Fitting an antibody Fv to a basic, helical site on a transposase

The site on this Cytophagales transposase is mostly helical, with lysines and arginines set among aromatic and aliphatic side chains and a glutamate nearby. The chemical problem is to cover the nonpolar surface while giving partners to charged groups that would otherwise be comfortable in water.

The target sequence is: MLSMLEYIKTILQKVSFDKNLFDKELAKAIKMLIPKEVKQLKRWCYVQFGKMYRAVLNRRFARVRFT

The starting Fv is: VH: QVQLVQSGAEVKKPGASVKVSCKASGYTFTTYAIHWVRQAPGQGLEWMGYIDPKNGGTNYHQNFKDRVTMTRDTSISTAYMELSRLRSDDTAVYYCARRHKDDNKYTALAPWGQGTTVTVSS VL: DIVMSQSPSSLSASVGDRVTITCKSSQSLLNSDLNESPLAWYQQKPGKSPKLLIYWADERESGVPDRFSGSGSGTDFTLTISSLQPEDFATYYCQQWADGTTFGQGTKLEIK

Computed backbone of the complex, before any changes:
């Protein structure tokens, strides 16, 4: 059984072909997750998509607090 | 409870092969990379490689790539590490360990199996 | 490979002491996008498998007592045990995953 975080990673990989769809799904994911999980998602996203989607990641994670 | 349970101790002669198993329980086996790390007597930890259980993809450390094969059987949630052409300096405890739940394939490792002692002697 | 050098190789300490163990990498581990370093600390007792204490340099694993703390960034990292307990006598290892994975050679912490 997948955790919510692992499920979200699957979704983001599936939509990674389309910048706008990725951006939309990432915004939804950040709102769904608790702060610890958002921190984990940020780490994963930059490793996986940091070269492809750096501007999207920077924008979406800029105002997230992890405390 | 997440657990990794490894196969028992092995005694081998130089030139033989050994295959160590690592049975996972308490989580979805295919979502977490399995790493293999060994420790020679009185020595530190040496990373050997990992397997992605979802697709069977592997990444081996350069020192082992010619002799190590990592496989898995998703039907029984078990990972395997086989080391061929054994030498006396392959005597070690071999651990499987799972990538941390909060990270990527390369990451901190938790939990760890109990270890499998492999002794290579003539 | 990134070389991880620990110091000291061994030390003796008494229950209640504050203990500091260091780990130095041959190149920066810093992930500039995250402003974090992919560095972990493990405890290993004789005959037992390693136990994860700290990951991402300063984040304590669940169930690890708060007397264990990690700090550092880039190339220089520290594990601190604020008040040593009898169960803390063990060998400690650092691990990086910035480029592949490598471990430090270990620091043996013994009872004085």
């Amino acid at each position: 059984m997948l955790s919510m975080l692992e499920y979200i990673k699957t979704i983001l990989q599936k939509v990674s072909f389309d910048k706008n769809l990725f951006d939309k799904e990432l915004a939804k994911a950040i709102k769904m997750l608790i702060p610890k999980e958002v921190k984990q998602l940020k780490r994963w996203c930059y490793v996986q998509f940091g070269k492809m989607y750096r501007a999207v990641l920077n924008r979406r994670f800029a105002r997230v607090r992890f405390t | 409870q997440v657990q990794l349970v490894q196969s028992g101790a092995e005694v081998k002669k130089p030139g033989a092969s050994v295959k160590v198993s690592c049975k996972a329980s308490g989580y979805t086996f295919t979502t977490y990379a399995i790493h293999w790390v060994r420790q020679a007597p009185g020595q530190g930890l040496e990373w050997m490689g990992y397997i992605d259980p979802k697709n069977g993809g592997t990444n081996y450390h350069q020192n082992f790539k010619d002799r190590v094969t990592m496989t898995r059987d998703t039907s029984i949630s078990t990972a395997y590490m086989e080391l061929s052409r054994l030498r006396s300096d392959d005597t070690a405890v071999y651990y499987c360990a799972r990538r941390h739940k909060d990270d990527n394939k390369y990451t901190a490792l938790a939990p760890w199996g109990q270890g499998t002692t492999v002794t290579v002697s003539s | 490979d990134i070389v991880m050098s620990q110091s000291p190789s061994s030390l003796s300490a008494s229950v209640g002491d504050r203990v500091t163990i260091t780990c130095k990498s041959s190149q920066s581990l810093l992930n500039s996008d995250l402003n974090e370093s992919p560095l972990a600390w493990y405890q290993q007792k004789p005959g037992k498998s390693p136990k994860l204490l700290i990951y991402w340099a300063d984040e304590r694993e669940s169930g690890v007592p708060d007397r264990f703390s990690g700090s550092g960034s880039g190339t220089d990292f520290t594990l601190t045990i604020s008040s040593l307990q009898p169960e803390d006598f063990a060998t400690y290892y650092c691990q990086q995953w910035a480029d592949g994975t490598t471990f430090g050679q270990g620091t043996k912490l013994e009872i004085k």

HC and LC mark the binder's heavy and light chains, residues without a prefix belong to the target, and numbering runs sequentially along each chain. Nothing here has been measured: the structures and the effects on binding all come from computation.

At the start, HC R99 in CDR-H3 forms a salt bridge with E6, HC D102 hydrogen-bonds to Q40, and HC N104 lies against W44 and V47. The light chain reaches K39, R43 and R54 with acidic side chains, while LC L34 and LC W56 supply packing.

Round 1 combines HC N104M with LC E36K, and for binding to the target the pair is predicted to be harmful. The variant cannot be placed reliably, so its contacts are unknown. Lysine would turn the salt bridge between LC E36 and R43 into a repulsion, and methionine may not fit where asparagine meets W44 and V47, but the two effects cannot be separated.

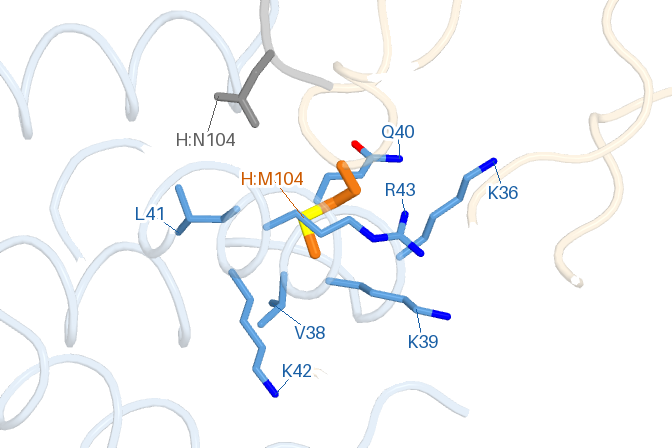
HC N104M laid onto the earlier pose near target K39, Q40, K42 and R43, with the old side chain gray, the new one orange and target residues blue. Dashes in these pictures mark polar contacts in a single prediction; the text goes by what most predictions agree on, which may be fewer bonds.

Round 2 tries HC K101D with HC D102G, and the computed verdict is essentially no effect. HC K101 only grazes E6, and aspartate there puts like charges close together. Glycine gives up the contacts with Q40, while the backbones of HC G102 and HC D103 gain hydrogen bonds to K9. Gains and losses plausibly cancel, and the starting design remains the current lead.

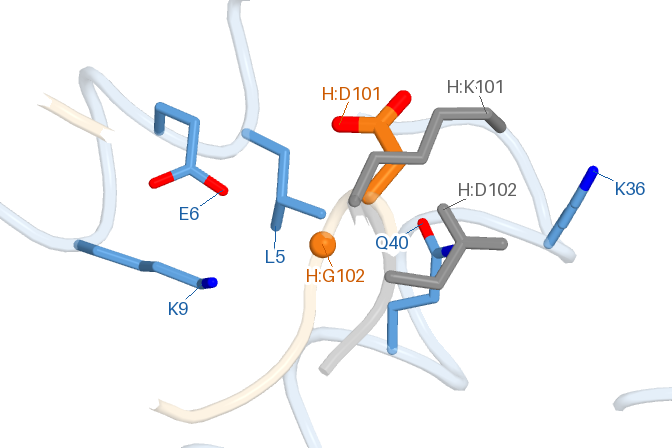
HC K101D and HC D102G with target L5, E6, K9, K36 and Q40.

In round 3, as long as LC L34E is included, the binder is expected to underperform the current lead. Leucine rests against K42, R43 and Y46, and no dependable pose emerges with glutamate. An acid looks attractive beside two bases, but this position probably meets their hydrocarbon stems and the tyrosine ring, a poor environment for a carboxylate.

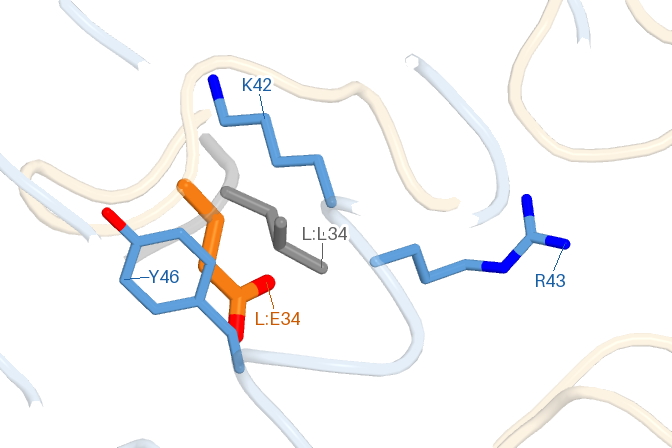
LC L34E beside target K42, R43 and Y46.

For round 4, our model suggests that HC D102G alone hinders recognition of the target. The side chain that bonds to and lies against Q40 is gone, and the binding mode becomes uncertain. Comparison with round 2 implies that HC K101D offsets the cost of glycine in this loop, though the contacts do not show how.

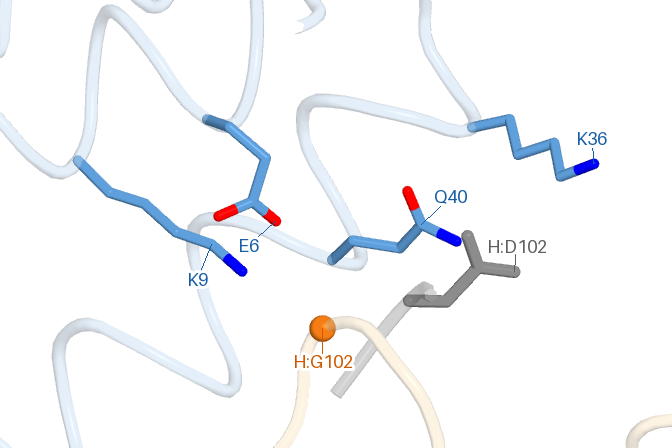
HC D102G with target E6, K9, K36 and Q40.

Following HC R99F and HC D102P in round 5, the modelled complex shows impaired binding. Neither replacement can reproduce the original polar contacts, the salt bridge to E6 and the hydrogen bond to Q40, and proline also restricts the loop backbone. With no trustworthy structure and two mutations at once, the cause stays open.

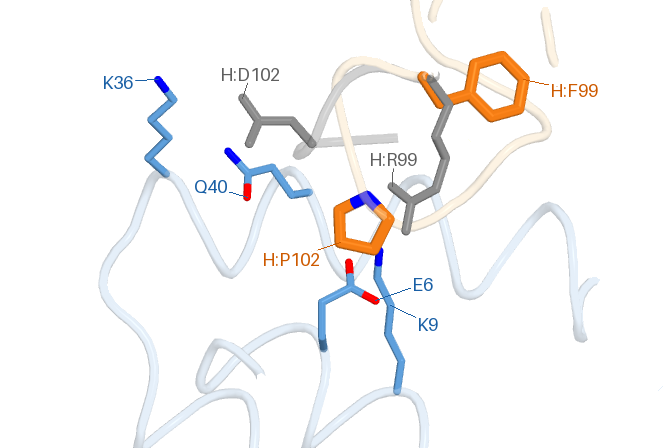
HC R99F and HC D102P laid onto the earlier pose, with target E6, K9, K36 and Q40.

The LC D33E variant of round 6 is predicted to bind the target worse. LC D33 sits against Y46 and pairs with R54, whereas the glutamate variant finds no well-defined placement. The charge is unchanged, so the extra methylene presumably spoils the geometry.

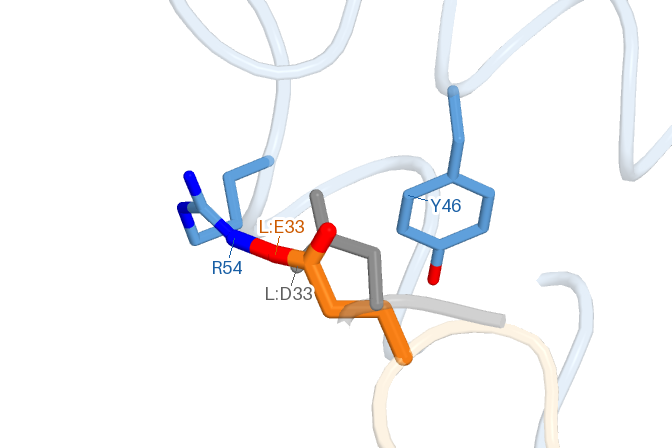
LC D33E beside target Y46 and R54.

Round 7 tests LC D33G, which is computed to be harmful for binding. Glycine has nothing to offer either Y46 or R54, and the pose is again unresolved. Taken with round 6, this suggests that the position needs both the carboxylate and the short reach of aspartate.

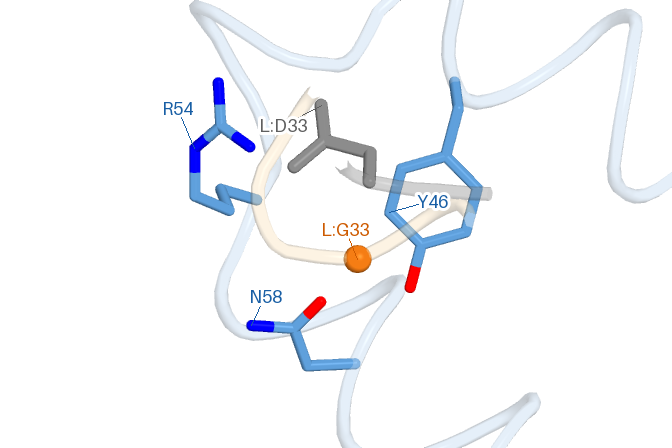
LC D33G with target Y46, R54 and N58.

Round 8 brings HC R99Q with HC D103E, and the prediction is favorable. Glutamine makes no steady contact, so the salt bridge to E6 goes, but so does a positive charge close to K9. HC D103 only brushes K9 and R43, whereas the longer glutamate forms a salt bridge with R43. Nearby, HC N104 gains a hydrogen bond to the R43 backbone, and HC D102 now lies against L5, close to the like charge of E6. Better charge pairing at K9 and R43 may explain the gain, though neither mutation can be credited alone. Both are carried forward in the current lead.

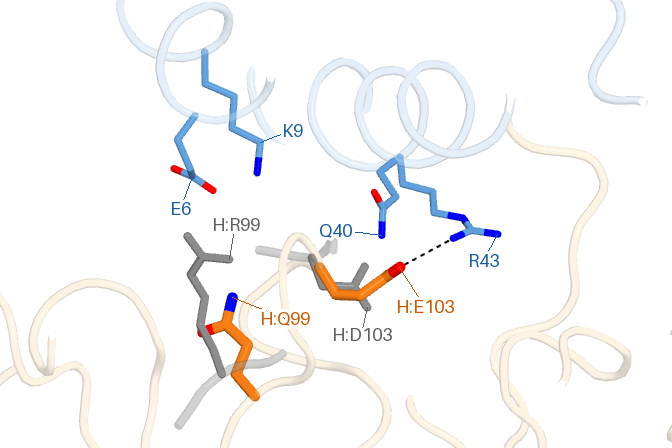
HC R99Q and HC D103E with target E6, K9, Q40 and R43.

With LC L34W and LC W56E included in round 9, the binder is expected to fall far short of the current lead. Both original residues lean on R43, and the leucine also touches K42 and Y46. No reliable complex emerges. Tryptophan may crowd the leucine's space, and glutamate removes a broad ring from beside the arginine; either could be responsible.

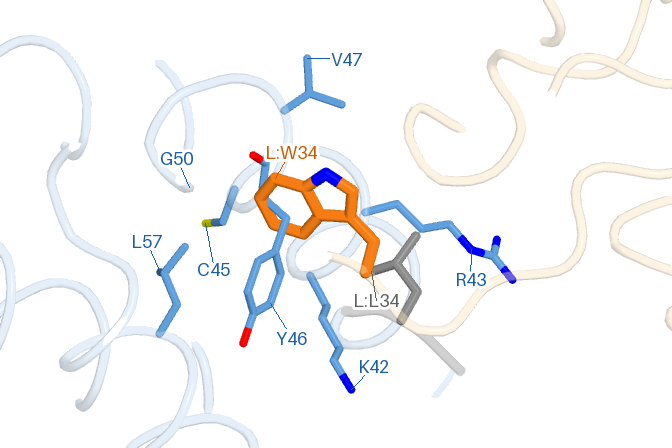
LC L34W laid onto the earlier pose, with target residues including K42, R43, Y46 and V47.

In round 10, our model suggests that LC L34P severely hinders recognition. Proline loses the packing on K42, R43 and Y46 and merely grazes N58 as the binder shifts. HC D102 leaves L5 and E6 for a salt bridge with K36, the HC E103 backbone bonds to Q40, and HC N104 loses its bond to the R43 backbone. The new polar contacts apparently cannot make up for what is lost.

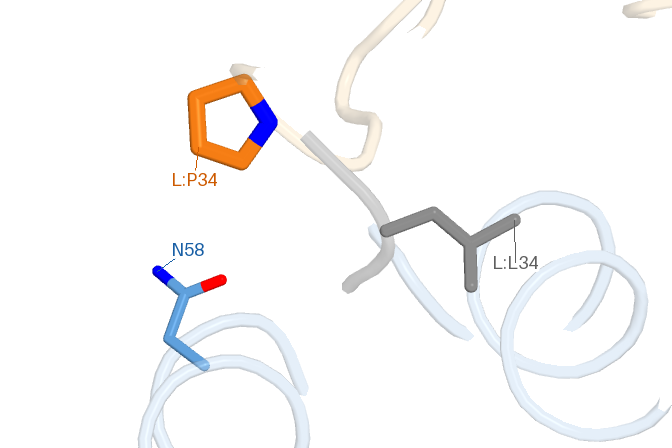
LC L34P near target N58, with the old binder laid onto the new pose.

Following HC N104V and LC L34Q in round 11, predicted binding is greatly impaired. Valine's side chain cannot take over the hydrogen bond to the R43 backbone, and glutamine brings a polar amide to the leucine's packing site. Both are plausible costs, but the variant has no settled pose and the blame cannot be divided.

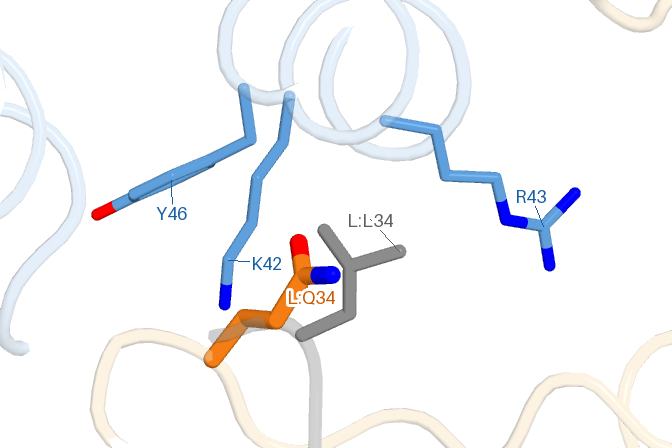
LC L34Q beside target K42, R43 and Y46.

The HC N104D variant of round 12 is predicted to bind far worse. In the current lead, asparagine touches V47 and bonds to the R43 backbone; with aspartate, the placement is uncertain. The two are nearly the same shape, so the likely problem is exchanging an amide that donates a hydrogen bond for a charge that would face a backbone carbonyl.

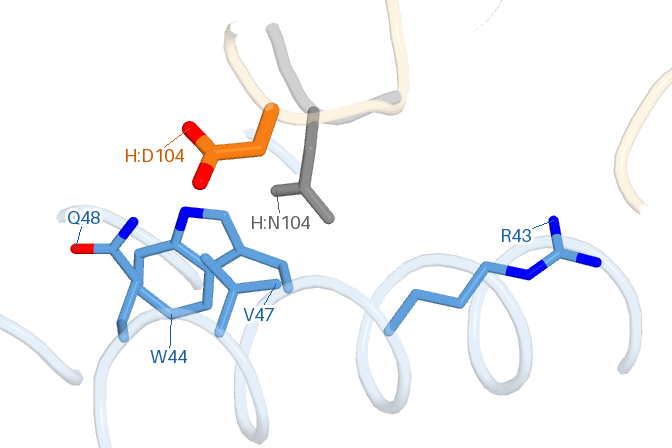
HC N104D with target R43, W44, V47 and Q48.

Round 13 applies HC D102G to the current lead, and for binding it is predicted to be strongly beneficial. The contact with L5 goes, along with the negative charge beside E6, and the glycine backbone hydrogen-bonds to K9. CDR-H1 also engages: HC T31 and HC Y32 settle against E6, and the tyrosine hydrogen-bonds to it. This variant becomes the current lead.

The same mutation is unfavorable in round 4, so its effect depends on the round 8 pair. A reasonable reading is that the aspartate earns its place through Q40 in the starting loop, but becomes a liability once it sits beside E6.

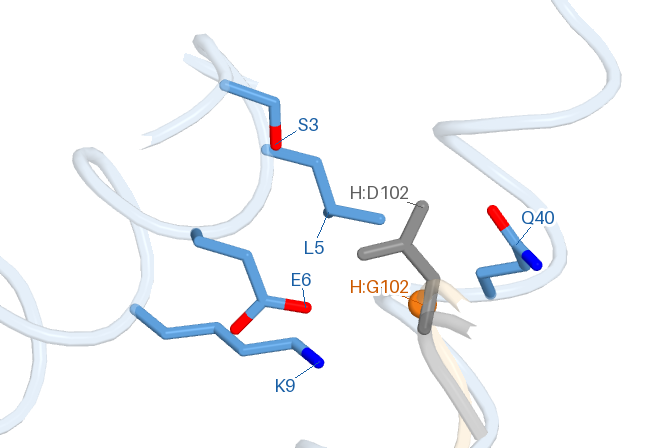
HC D102G with target S3, L5, E6, K9 and Q40.

Round 14 tries LC L34Y, and the computed verdict is strongly unfavorable. The leucine's fit against K42, R43 and Y46 gives way to an ill-defined complex. Alongside the glutamate and proline results, this suggests a site suited to a medium-sized aliphatic side chain, with little room for a ring.

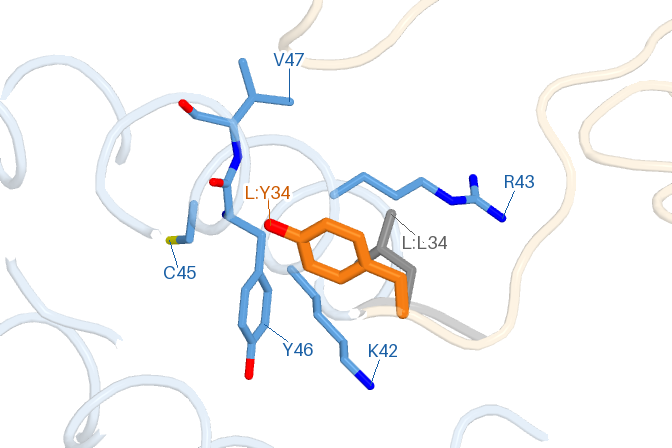
LC L34Y laid onto the earlier pose, with target K42, R43, C45, Y46 and V47.

In round 15, as long as LC E59W is present, the binder is expected to trail the current lead by a wide margin. LC E59 forms a salt bridge with R43, and the tryptophan variant cannot be positioned with confidence. Lost charge pairing is a likely cause, and bulk may add to it.

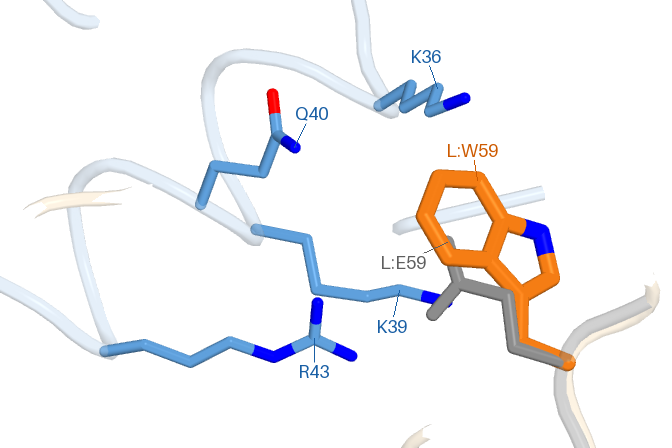
LC E59W laid onto the earlier pose, with target K36, K39, Q40 and R43.

The best design overall comes from round 13 and carries HC R99Q, HC D102G and HC D103E. Its interface is modelled with confidence, and it is predicted to bind far better than the start.

Its sequence is: VH: QVQLVQSGAEVKKPGASVKVSCKASGYTFTTYAIHWVRQAPGQGLEWMGYIDPKNGGTNYHQNFKDRVTMTRDTSISTAYMELSRLRSDDTAVYYCARQHKGENKYTALAPWGQGTTVTVSS VL: DIVMSQSPSSLSASVGDRVTITCKSSQSLLNSDLNESPLAWYQQKPGKSPKLLIYWADERESGVPDRFSGSGSGTDFTLTISSLQPEDFATYYCQQWADGTTFGQGTKLEIK

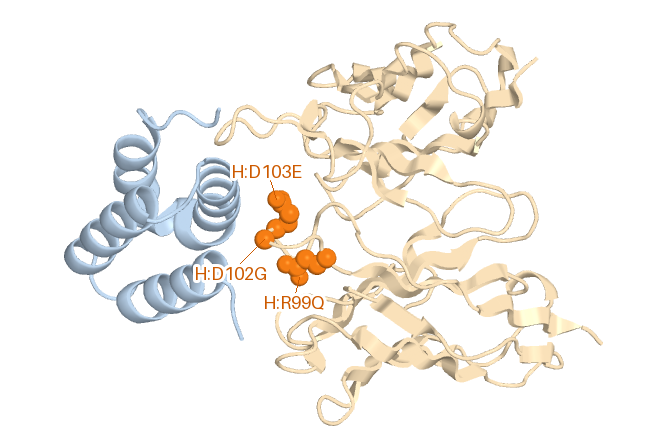
The whole final complex, with the target pale blue, the binder pale orange and the side chains that differ from the start as orange spheres.

The predictions favor a binder that surrounds R43, with carboxylates at HC E103, LC E36 and LC E59, packing from LC L34 and LC W56, and a neutral amide at HC N104 that bonds to its backbone while resting on W44 and V47. On one flank, a short acid at LC D33 serves Y46 and R54. On the other, HC G102 offers its backbone to K9, and uncharged HC T31 and HC Y32 meet E6. HC T28 bonds to the M1 backbone, and Q40 is held by HC E103 and the HC K101 backbone.

They disfavor replacing LC L34 with an acid, proline or an aromatic ring, lengthening or removing the LC D33 side chain, making HC N104 acidic, or trading the charge of LC E59 for bulk. Basic as this site is, acids appear to help where they reach a positive partner and are best kept away from E6. Glycine at HC position 102 is favored in the company of HC Q99 and HC E103, so CDR-H3 is best judged as a whole loop.